# Minibinder replacements against a CheW-like domain-containing protein

Target, a CheW-like domain-containing protein from Methylocystaceae: MTQTQRDANGRRRQGDTGKEQSRNFTIKVRGQTFGLPVECVKTIFHIEQVTPVPLAPREIAGLANLRGRIVTALRLDRCLDIDEGDRSDSNLAVCIEHNGERYALLIDETGDVVTCEEDDRILCPTHVGQQFVDATNACYRLDDDFLPILDIAALVRRLSRPGESGGRDGHSRDASRGVD

Starting 63-residue minibinder: MNKLFEFFEKYEFPDKDLYVSIIKLGGLYIIVYEDGNNIKVLPKAYDKKSEAEKEFEELIKKL

Here is the predicted structure of the unmutated complex.
């Protein structure tokens, strides 16, 4: 317990990151806890109304008003392909900012800010689906559970591609035998 | 990287508290109508900005 926080070895590696840490705001969606990097979280609010948008991907709930501004409301459970089972009747959203744009992520609950250390990093459990994996960029051990960290850029990028949002076509796309 | 949401045009009507905007969302252009804090989205979405702009200008003339 003594030595370690240091480069017992004199290497520069510790100079970069003594131990890399990240602070993440926790949220809960369909019973699963996720982390959001704190620097992208702007506020938490209850959405009064969500206005549907024609032809939008099913992950986009619509548009909402946040203090006089239009923000895009996202069904995070659909973005993660975990929208099965019971859902609380909640209008709770976390407003995040990415590349100067604001989004309202629909969530079930908010949690605390936690500090995640690189030593606690793990692979996401294999039982999660591909959309879940594609939407997370890290996973950390939390006691007897795990904390996936949402990759906002990946979520936004997937939804921004016209015509190739394959994840919502609903039919099998394995026509390509894609064997590497 | 493409943006998911982008504002293009916003018209304020002379009586105020009434706006019409062109917004790009999810790769499509839509026309959004704001009446106070109420948001309404016209039922059409366009692949090209110029198509949305044409409808936007026609809507403004009618309103």
């Amino acid at each position: 317990m003594t030595q370690t926080q240091r480069d017992a070895n004199g290497r520069r590696r510790q100079g970069d990151t003594g131990k890399e840490q990240s602070r993440n705001f926790t949220i809960k969606v369909r019973g699963q806890t996720f982390g959001l990097p704190v620097e992208c979280v702007k506020t938490i609010f209850h959405i009064e109304q969500v206005t549907p948008v024609p032809l939008a991907p099913r992950e986009i709930a619509g548009l909402a008003n946040l203090r006089g501004r239009i923000v895009t409301a996202l069904r995070l459970d659909r973005c993660l392909d975990i929208d099965e089972g019971d859902r609380s009747d909640s209008n709770l959203a976390v407003c995040i900012e990415h590349n100067g744009e604001r989004y309202a992520l629909l969530i079930d609950e908010t949690g605390d800010v936690v500090t995640c250390e690189e030593d606690d990093r793990i692979l996401c459990p294999t039982h999660v689906g591909q959309q879940f994996v594609d939407a997370t960029n890290a996973c950390y051990r939390l006691d007897d559970d795990f904390l996936p960290i949402l990759d906002i850029a990946a979520l936004v990028r997937r939804l921004s591609r016209p015509g190739e949002s394959g994840g919502r076509d609903g039919h099998s796309r394995d026509a390509s035998r894609g064997v590497d | 990287m493409n943006k998911l949401f982008e504002f293009f045009e916003k018209y304020e009507f002379p009586d105020k508290d009434l706006y019409v905007s062109i917004i790009k969302l999810g790769g499509l252009y839509i026309i959004v109508y704001e009446d106070g804090n109420n948001i309404k989205v016209l039922p059409k979405a366009y692949d090209k900005k110029s198509e949305a702009e044409k409808e936007f200008e026609e809507l403004i003339k009618k309103l």

The site is largely nonpolar. Initially, binder Leu25, Leu28, Ile30 and Val41 cover a target patch around Val53, Leu55 and Ile60, while binder Phe5, Phe7, Val32, Glu34 and Ile39 gather around target Leu63 and Ile70. Binder Leu4 meets target Tyr103 and Leu159.

All structures and binding outcomes are computed, not measured. Each candidate makes replacements in the incumbent, the best binder so far, and succeeds it only if predicted to bind better.

## Candidate 1

With p.Lys3Asn/p.Leu28Arg, the binder is predicted to bind better and becomes the incumbent. Loop residue Asn3 rests against target Glu101, which lysine only grazed. Strand residue Arg28 keeps leucine's contact with target Leu55, plausibly through its aliphatic stem. The pose shifts and binder Ala45 also reaches target Leu55, but neither replacement can be credited alone.

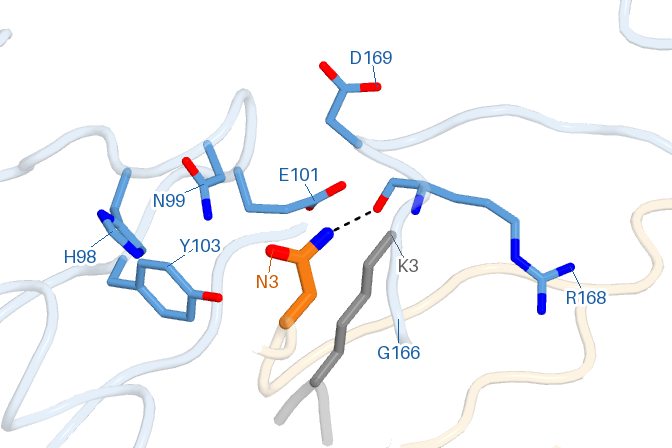
p.Lys3Asn near target Asn99 and Glu101, with the old binder overlaid on the new pose (old side chain gray, new orange, target blue). These views use one predicted model apiece and draw its polar contacts as dashes; some don't hold up in repeat predictions, and the text doesn't count them.

## Candidate 2

The set p.Met1Ile/p.Phe5Ile/p.Tyr19Trp/p.Lys44Met is a predicted downgrade to binding. In the first strand, Ile5 gives up phenylalanine's packing on target Leu63 and Ile70, perhaps for lack of reach. Ile1 gains target Asn99, but the pose shifts and binder Ala45 leaves target Pro54 and Leu55. Binder positions 19 and 44 still make little or no contact.

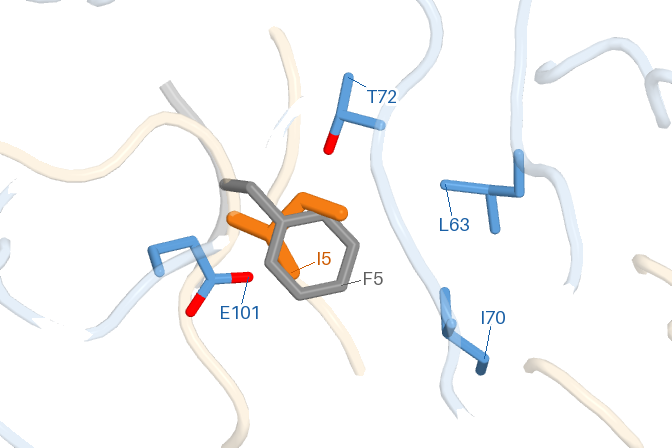
p.Phe5Ile beside target Leu63, Ile70, Thr72 and Glu101.

## Candidate 3

Introducing p.Asn3Trp/p.Leu25Asn/p.Gly27Gln/p.Ile30Tyr gives a steep decline in predicted binding. No reliable pose emerges, so the new contacts are unknown. In the incumbent, strand residues Leu25 and Ile30 both cover target Val53, and Leu25 also meets target Ile60. Polar asparagine probably suits this hydrophobic patch poorly, though the other replacements may contribute.

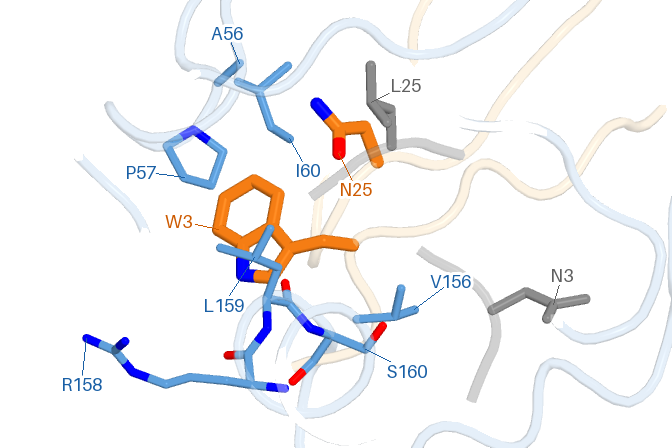
p.Asn3Trp and p.Leu25Asn overlaid on the incumbent's pose, near target Pro57, Ile60, Leu159 and Ser160.

## Candidate 4

Carrying p.Glu9Gln/p.Tyr19Trp/p.Leu25Ala/p.Asn37Gln, the binder is expected to bind much less readily. Again, its placement is uncertain. Alanine is probably too small to replace leucine against target Val53 and Ile60. Binder Asn37, a loop contact with target Asn65, also changes, whereas binder positions 9 and 19 had no stable contact to lose.

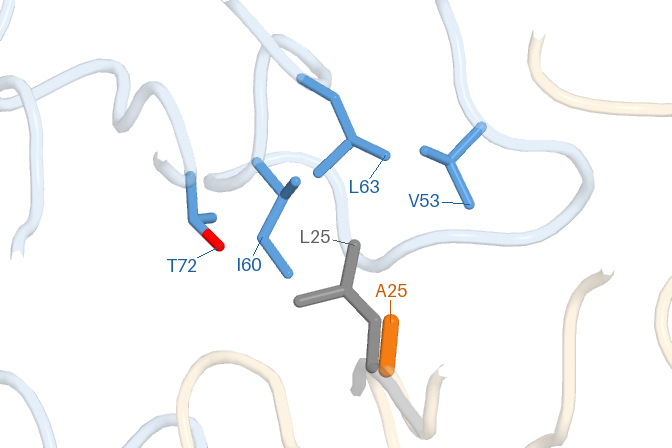
p.Leu25Ala overlaid on the incumbent's pose, facing target Val53, Ile60, Leu63 and Thr72.

## Candidate 5

With p.Phe5Met, the binder ends up binding better in the model and becomes the incumbent. Met5 retains target Ile70, releases Leu63 and forms a backbone hydrogen bond to Glu101. Binder Leu4 switches its backbone bond from target Ser160 to Glu101, and binder Ile30 gains target Pro54. A flexible, unbranched side chain may let this segment settle closer to target Glu101.

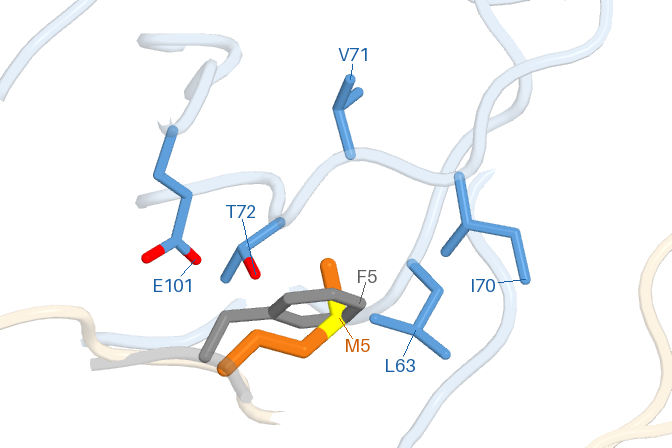
p.Phe5Met among target Leu63, Ile70 and Glu101.

## Candidate 6

The combination p.Leu25Ala/p.Val32Thr/p.Ile39Tyr/p.Lys40Asn amounts to a major downgrade to predicted binding. The model finds no dependable arrangement. Hydrophobic strand contacts change together: Leu25 shrinks, Val32 turns polar beside target Leu63, and Ile39, seated between target Thr51 and Ile70, becomes bulky. Any of these could be responsible.

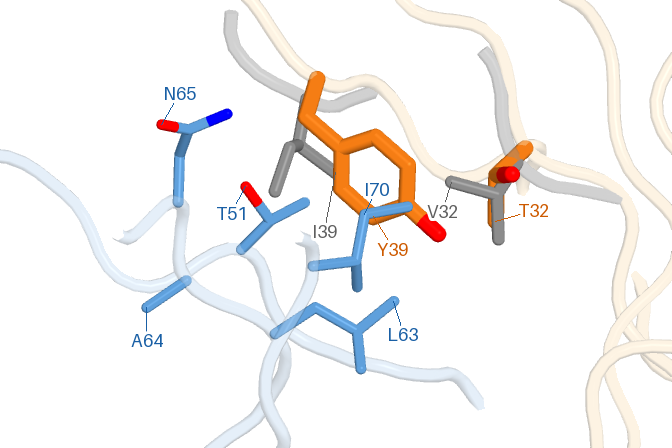
p.Ile39Tyr and p.Val32Thr overlaid on the incumbent's pose, near target Thr51, Leu63 and Ile70.

## Candidate 7

Introducing p.Leu4Ile/p.Leu25Phe/p.Gly26Val/p.Leu42Val yields a predicted improvement and a new incumbent. Phe25 keeps target Val53 and Ile60 and extends to Leu63 and Thr72, while loop residue Val26 packs against target Pro57, which glycine hardly reached. Ile4 trades target Ile60 for Ser160, and Val42 stays peripheral. Fuller nonpolar coverage may outweigh the loss of binder Arg28's hydrogen bond to the target Leu55 backbone and binder Ile30's contact with target Pro54.

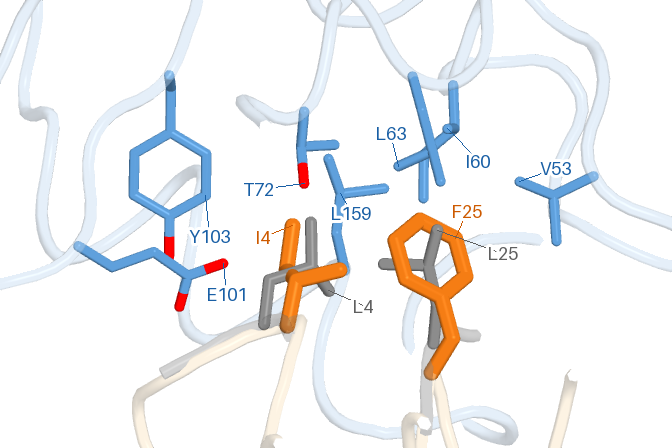
p.Leu4Ile and p.Leu25Phe with target Val53, Ile60, Leu63, Thr72, Tyr103 and Leu159.

## Candidate 8

Bearing p.Tyr19Lys/p.Asp35Gln/p.Lys40Arg, the binder is predicted to bind more readily and takes over as incumbent. Strand positions 19 and 35 remain off the interface, and Arg40, like lysine, only brushes target Thr51. Net charge becomes more positive, but the contacts do not explain the gain.

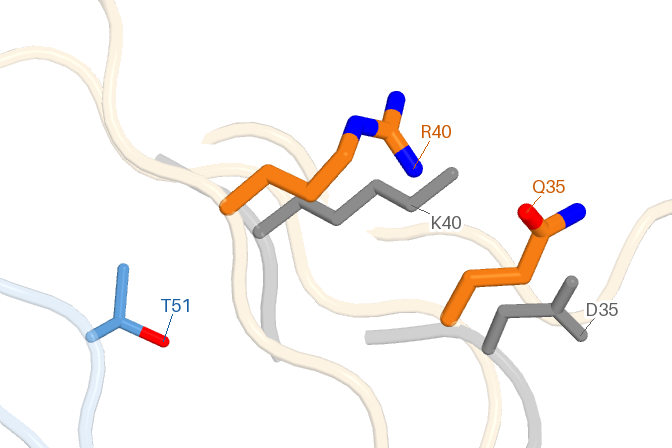
p.Lys40Arg and p.Asp35Gln, shown with target Thr51.

## Candidate 9

As for p.Ser21Met/p.Glu34Gln/p.Ile60Val, predicted binding ends up about as before. Strand residue Met21 reaches target Ile70 as binder Phe7 loses it, so the changes may cancel. Gln34 adds hydrogen bonds to target Asn65 and the Gly68 backbone, and binder Asn37 swaps packing on target Asn65 for a hydrogen bond, without net benefit. Binder position 60 lies in the helix, off the interface.

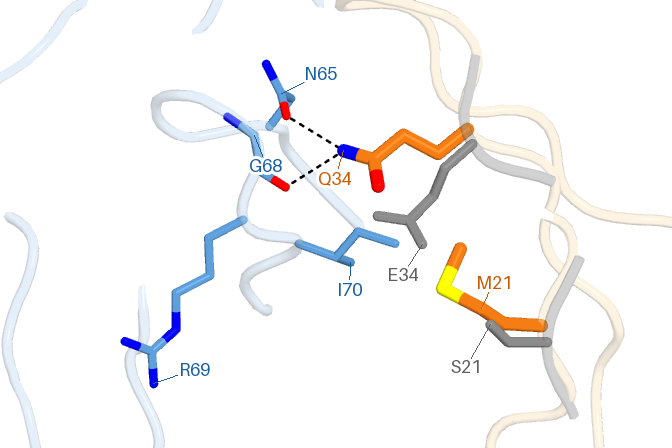
p.Glu34Gln and p.Ser21Met near target Asn65, Gly68 and Ile70.

## Candidate 10

The set p.Glu6Leu/p.Arg28Leu/p.Ile39Phe is a large predicted downgrade. Phe39 still touches target Thr51, Leu63, Ala64 and Asn65, but loses isoleucine's contact with Ile70 and backbone hydrogen bond to Thr51. Binder Val32 also leaves target Leu63, suggesting that the ring disturbs the fit of the strands. Leu28 keeps target Leu55, and Leu6 makes no stable contact.

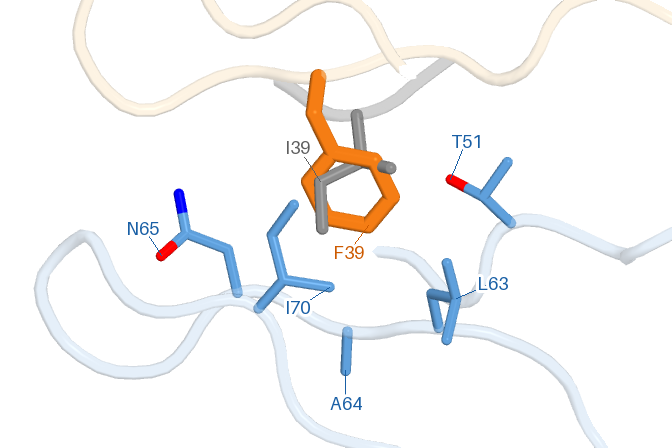
p.Ile39Phe among target Thr51, Leu63, Ala64, Asn65 and Ile70.

## Candidate 11

Introducing p.Glu34Gln alone produces no real shift in predicted binding. Glutamine lies against target Ile70 as glutamate did, without the hydrogen bonds of candidate 9, and binder Asn37 stops packing on target Asn65. The negative charge here appears dispensable.

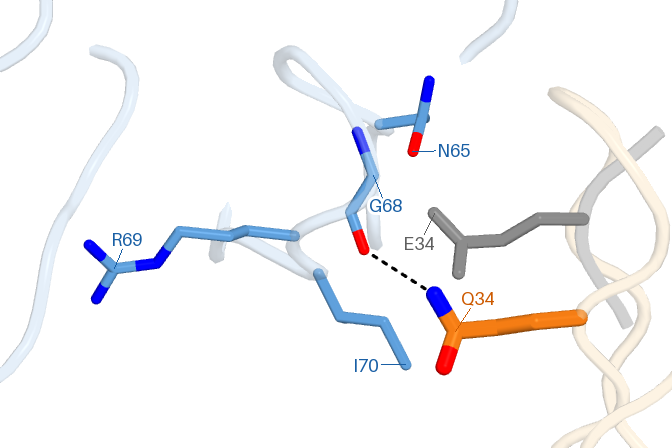
p.Glu34Gln beside target Asn65, Gly68 and Ile70.

## Candidate 12

With p.Met1Tyr/p.Glu6His/p.Ile30Lys/p.Arg40His, the binder is expected to bind far less readily. Lys30 keeps isoleucine's contact with target Val53 but brings a charge to a nonpolar patch, a possible cost. Binder Ile4 and Met5 lose their backbone bonds to target Glu101, and binder Arg28 leaves target Leu55. The other new side chains make little or no contact.

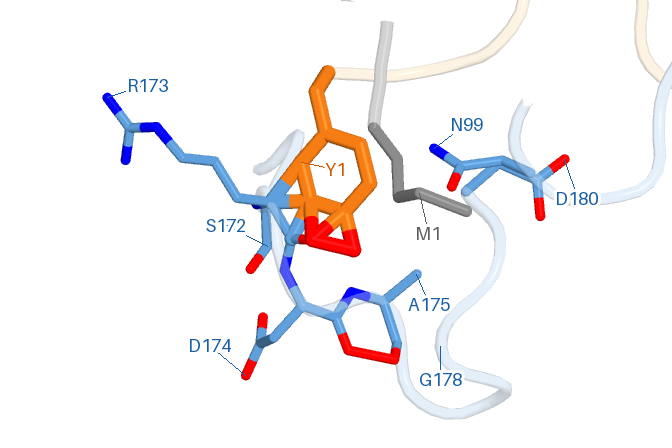
p.Met1Tyr near target Asn99 and Arg173, with the old binder overlaid on the new pose.

## Candidate 13

With p.Asn2Tyr/p.Met5Tyr/p.Glu34Ser/p.Arg40Thr, modelled binding ends up much worse. Tyr5 trades target Ile70 for Thr72, Tyr103 and a hydrogen bond to the Arg102 backbone. The short Ser34 also loses target Ile70, and the backbone bonds to target Glu101 disappear. New contacts, including binder Tyr2 with target Ser160, apparently do not compensate.

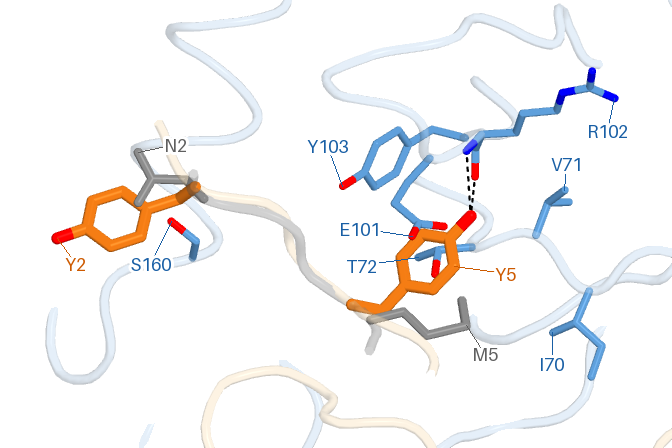
p.Met5Tyr and p.Asn2Tyr with target Ile70, Glu101, Arg102, Tyr103 and Ser160.

## Candidate 14

The replacement p.Tyr11Gln is predicted to be neutral for binding. Neither side chain at this strand position steadily touches the target, which probably explains the tolerance.

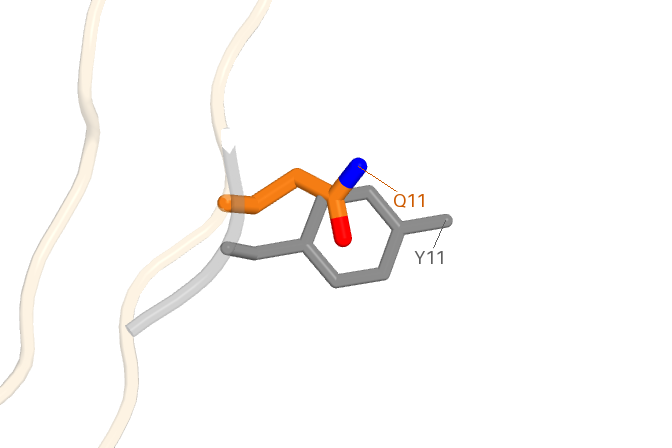
p.Tyr11Gln, with no target residue close enough to be drawn.

## Candidate 15

Introducing p.Asn3Trp/p.Phe25Asn/p.Arg28Leu brings a sharp predicted decline. Asn25 hydrogen-bonds to target Thr72 but abandons phenylalanine's packing on Val53, Ile60 and Leu63, probably a poor exchange. Trp3 spreads over target His98, Asn99 and Glu101, while binder Ile4 and Met5 lose their backbone bonds to that glutamate. Leu28 retains target Leu55.

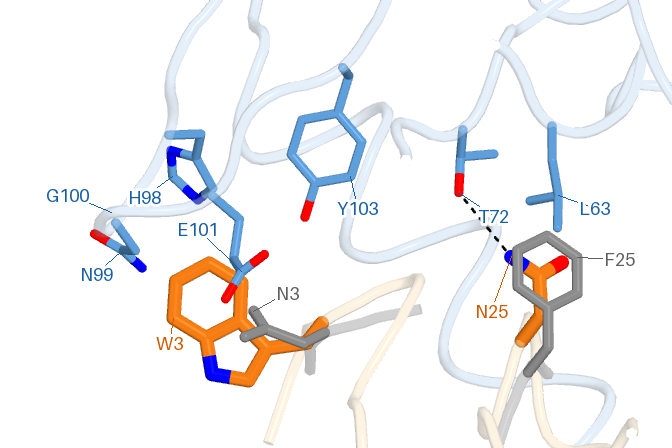
p.Phe25Asn and p.Asn3Trp with target Leu63, Thr72, His98, Asn99 and Glu101.

## Candidate 16

Carrying p.Met1Gln/p.Val26Lys, the binder is predicted to bind much less readily. Position 1 stays free of stable contacts. Lys26 keeps target Pro57, adds Ile60 and hydrogen-bonds to the Leu159 and Arg161 backbones. These gains do not explain the result, although partly burying a charge among nonpolar residues may be costly.

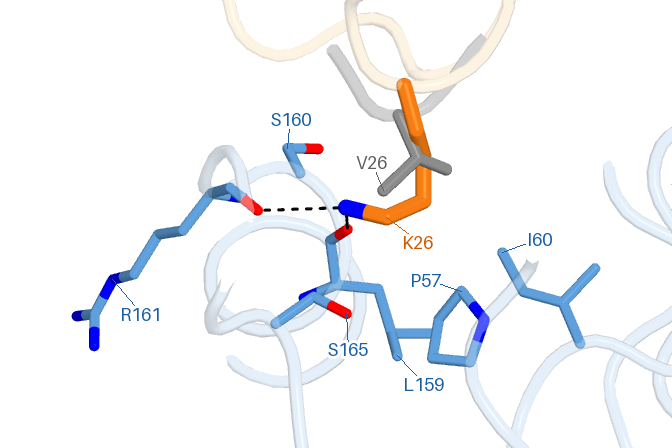
p.Val26Lys near target Pro57, Ile60, Leu159 and Arg161.

## Candidate 17

As for p.Ile23Val/p.Gly27Ala/p.Pro43Leu, the binder ends up with worse predicted binding. Strand residue Val23 loses a faint contact with target Ile70, Ala27 gains target Pro162, and Leu43 only skims target Pro54, as proline did. These small changes offer no clear cause; the glycine and proline may help shape their loops.

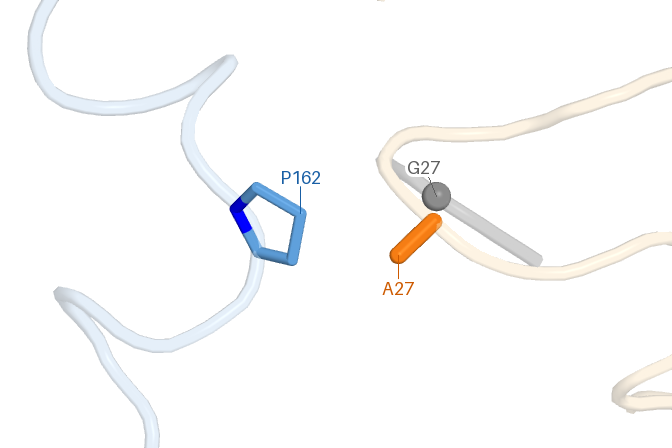
p.Gly27Ala beside target Pro162.

## Candidate 18

The set p.Met1Tyr/p.Met5Tyr/p.Arg40Met/p.Lys44Arg is a severe downgrade to predicted binding. Tyr5 only grazes target Ile70 and Glu101, and both it and binder Ile4 lack the backbone bonds to that glutamate. The other replaced positions remain marginal. As in candidate 13, tyrosine seems to fit poorly at position 5, though it is never tested alone.

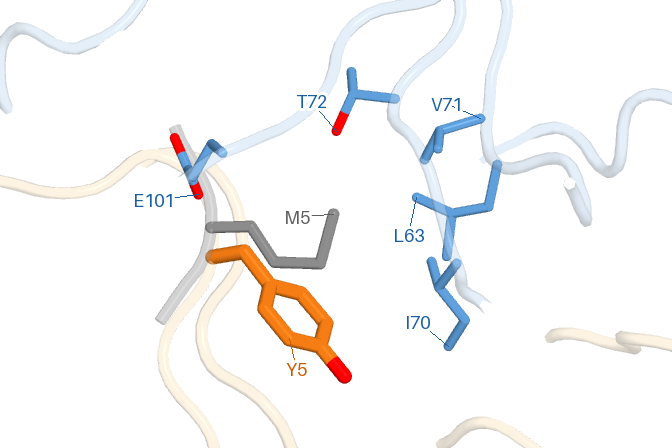
p.Met5Tyr near target Leu63, Ile70 and Glu101.

## Final design and target preferences

The best design is candidate 8, which also carries the replacements of candidates 1, 5 and 7. It is predicted to bind far better than the starting binder, with a confidently modelled interface.

Final sequence: MNNIMEFFEKYEFPDKDLKVSIIKFVGRYIIVYEQGNNIRVVPKAYDKKSEAEKEFEELIKKL

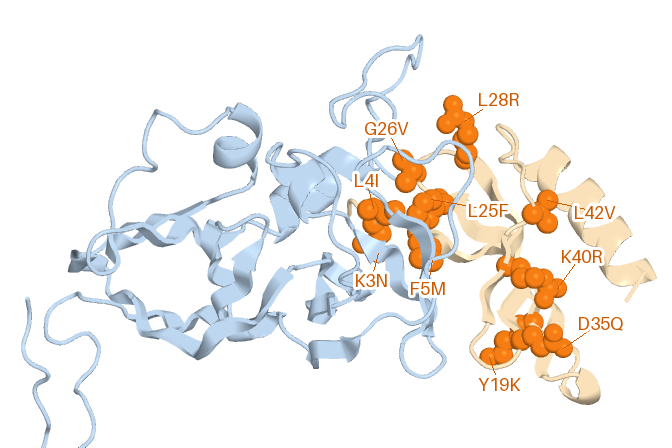
The final complex, with the target pale blue, the binder pale orange and side chains that differ from the start as orange spheres.

The predictions favor broad hydrophobic packing supported by backbone hydrogen bonds. Binder position 25 suits a large nonpolar residue, with phenylalanine spanning target Val53, Ile60, Leu63 and Thr72. Around it, binder Val26, Ile30 and Val32 cover target Pro57, Val53 and Leu63, respectively, and binder Arg28 lies against target Leu55. Binder position 39 suits isoleucine, which reaches target Ile70 while its backbone bonds to target Thr51.

Near the binder's N-terminus, the predictions favor aliphatic Ile4 against target Tyr103 and Leu159 and flexible Met5 against target Ile70, both with backbone bonds to target Glu101. Binder position 34 accepts glutamate or glutamine.

They disfavor alanine or asparagine at binder position 25, lysine at 26 or 30, aromatics at 39, and tyrosine or isoleucine at 5. Most of these inferences come from combined replacements, with Met5 the only gain shown in isolation. Extra side-chain hydrogen bonds are not expected to make up for lost hydrophobic packing.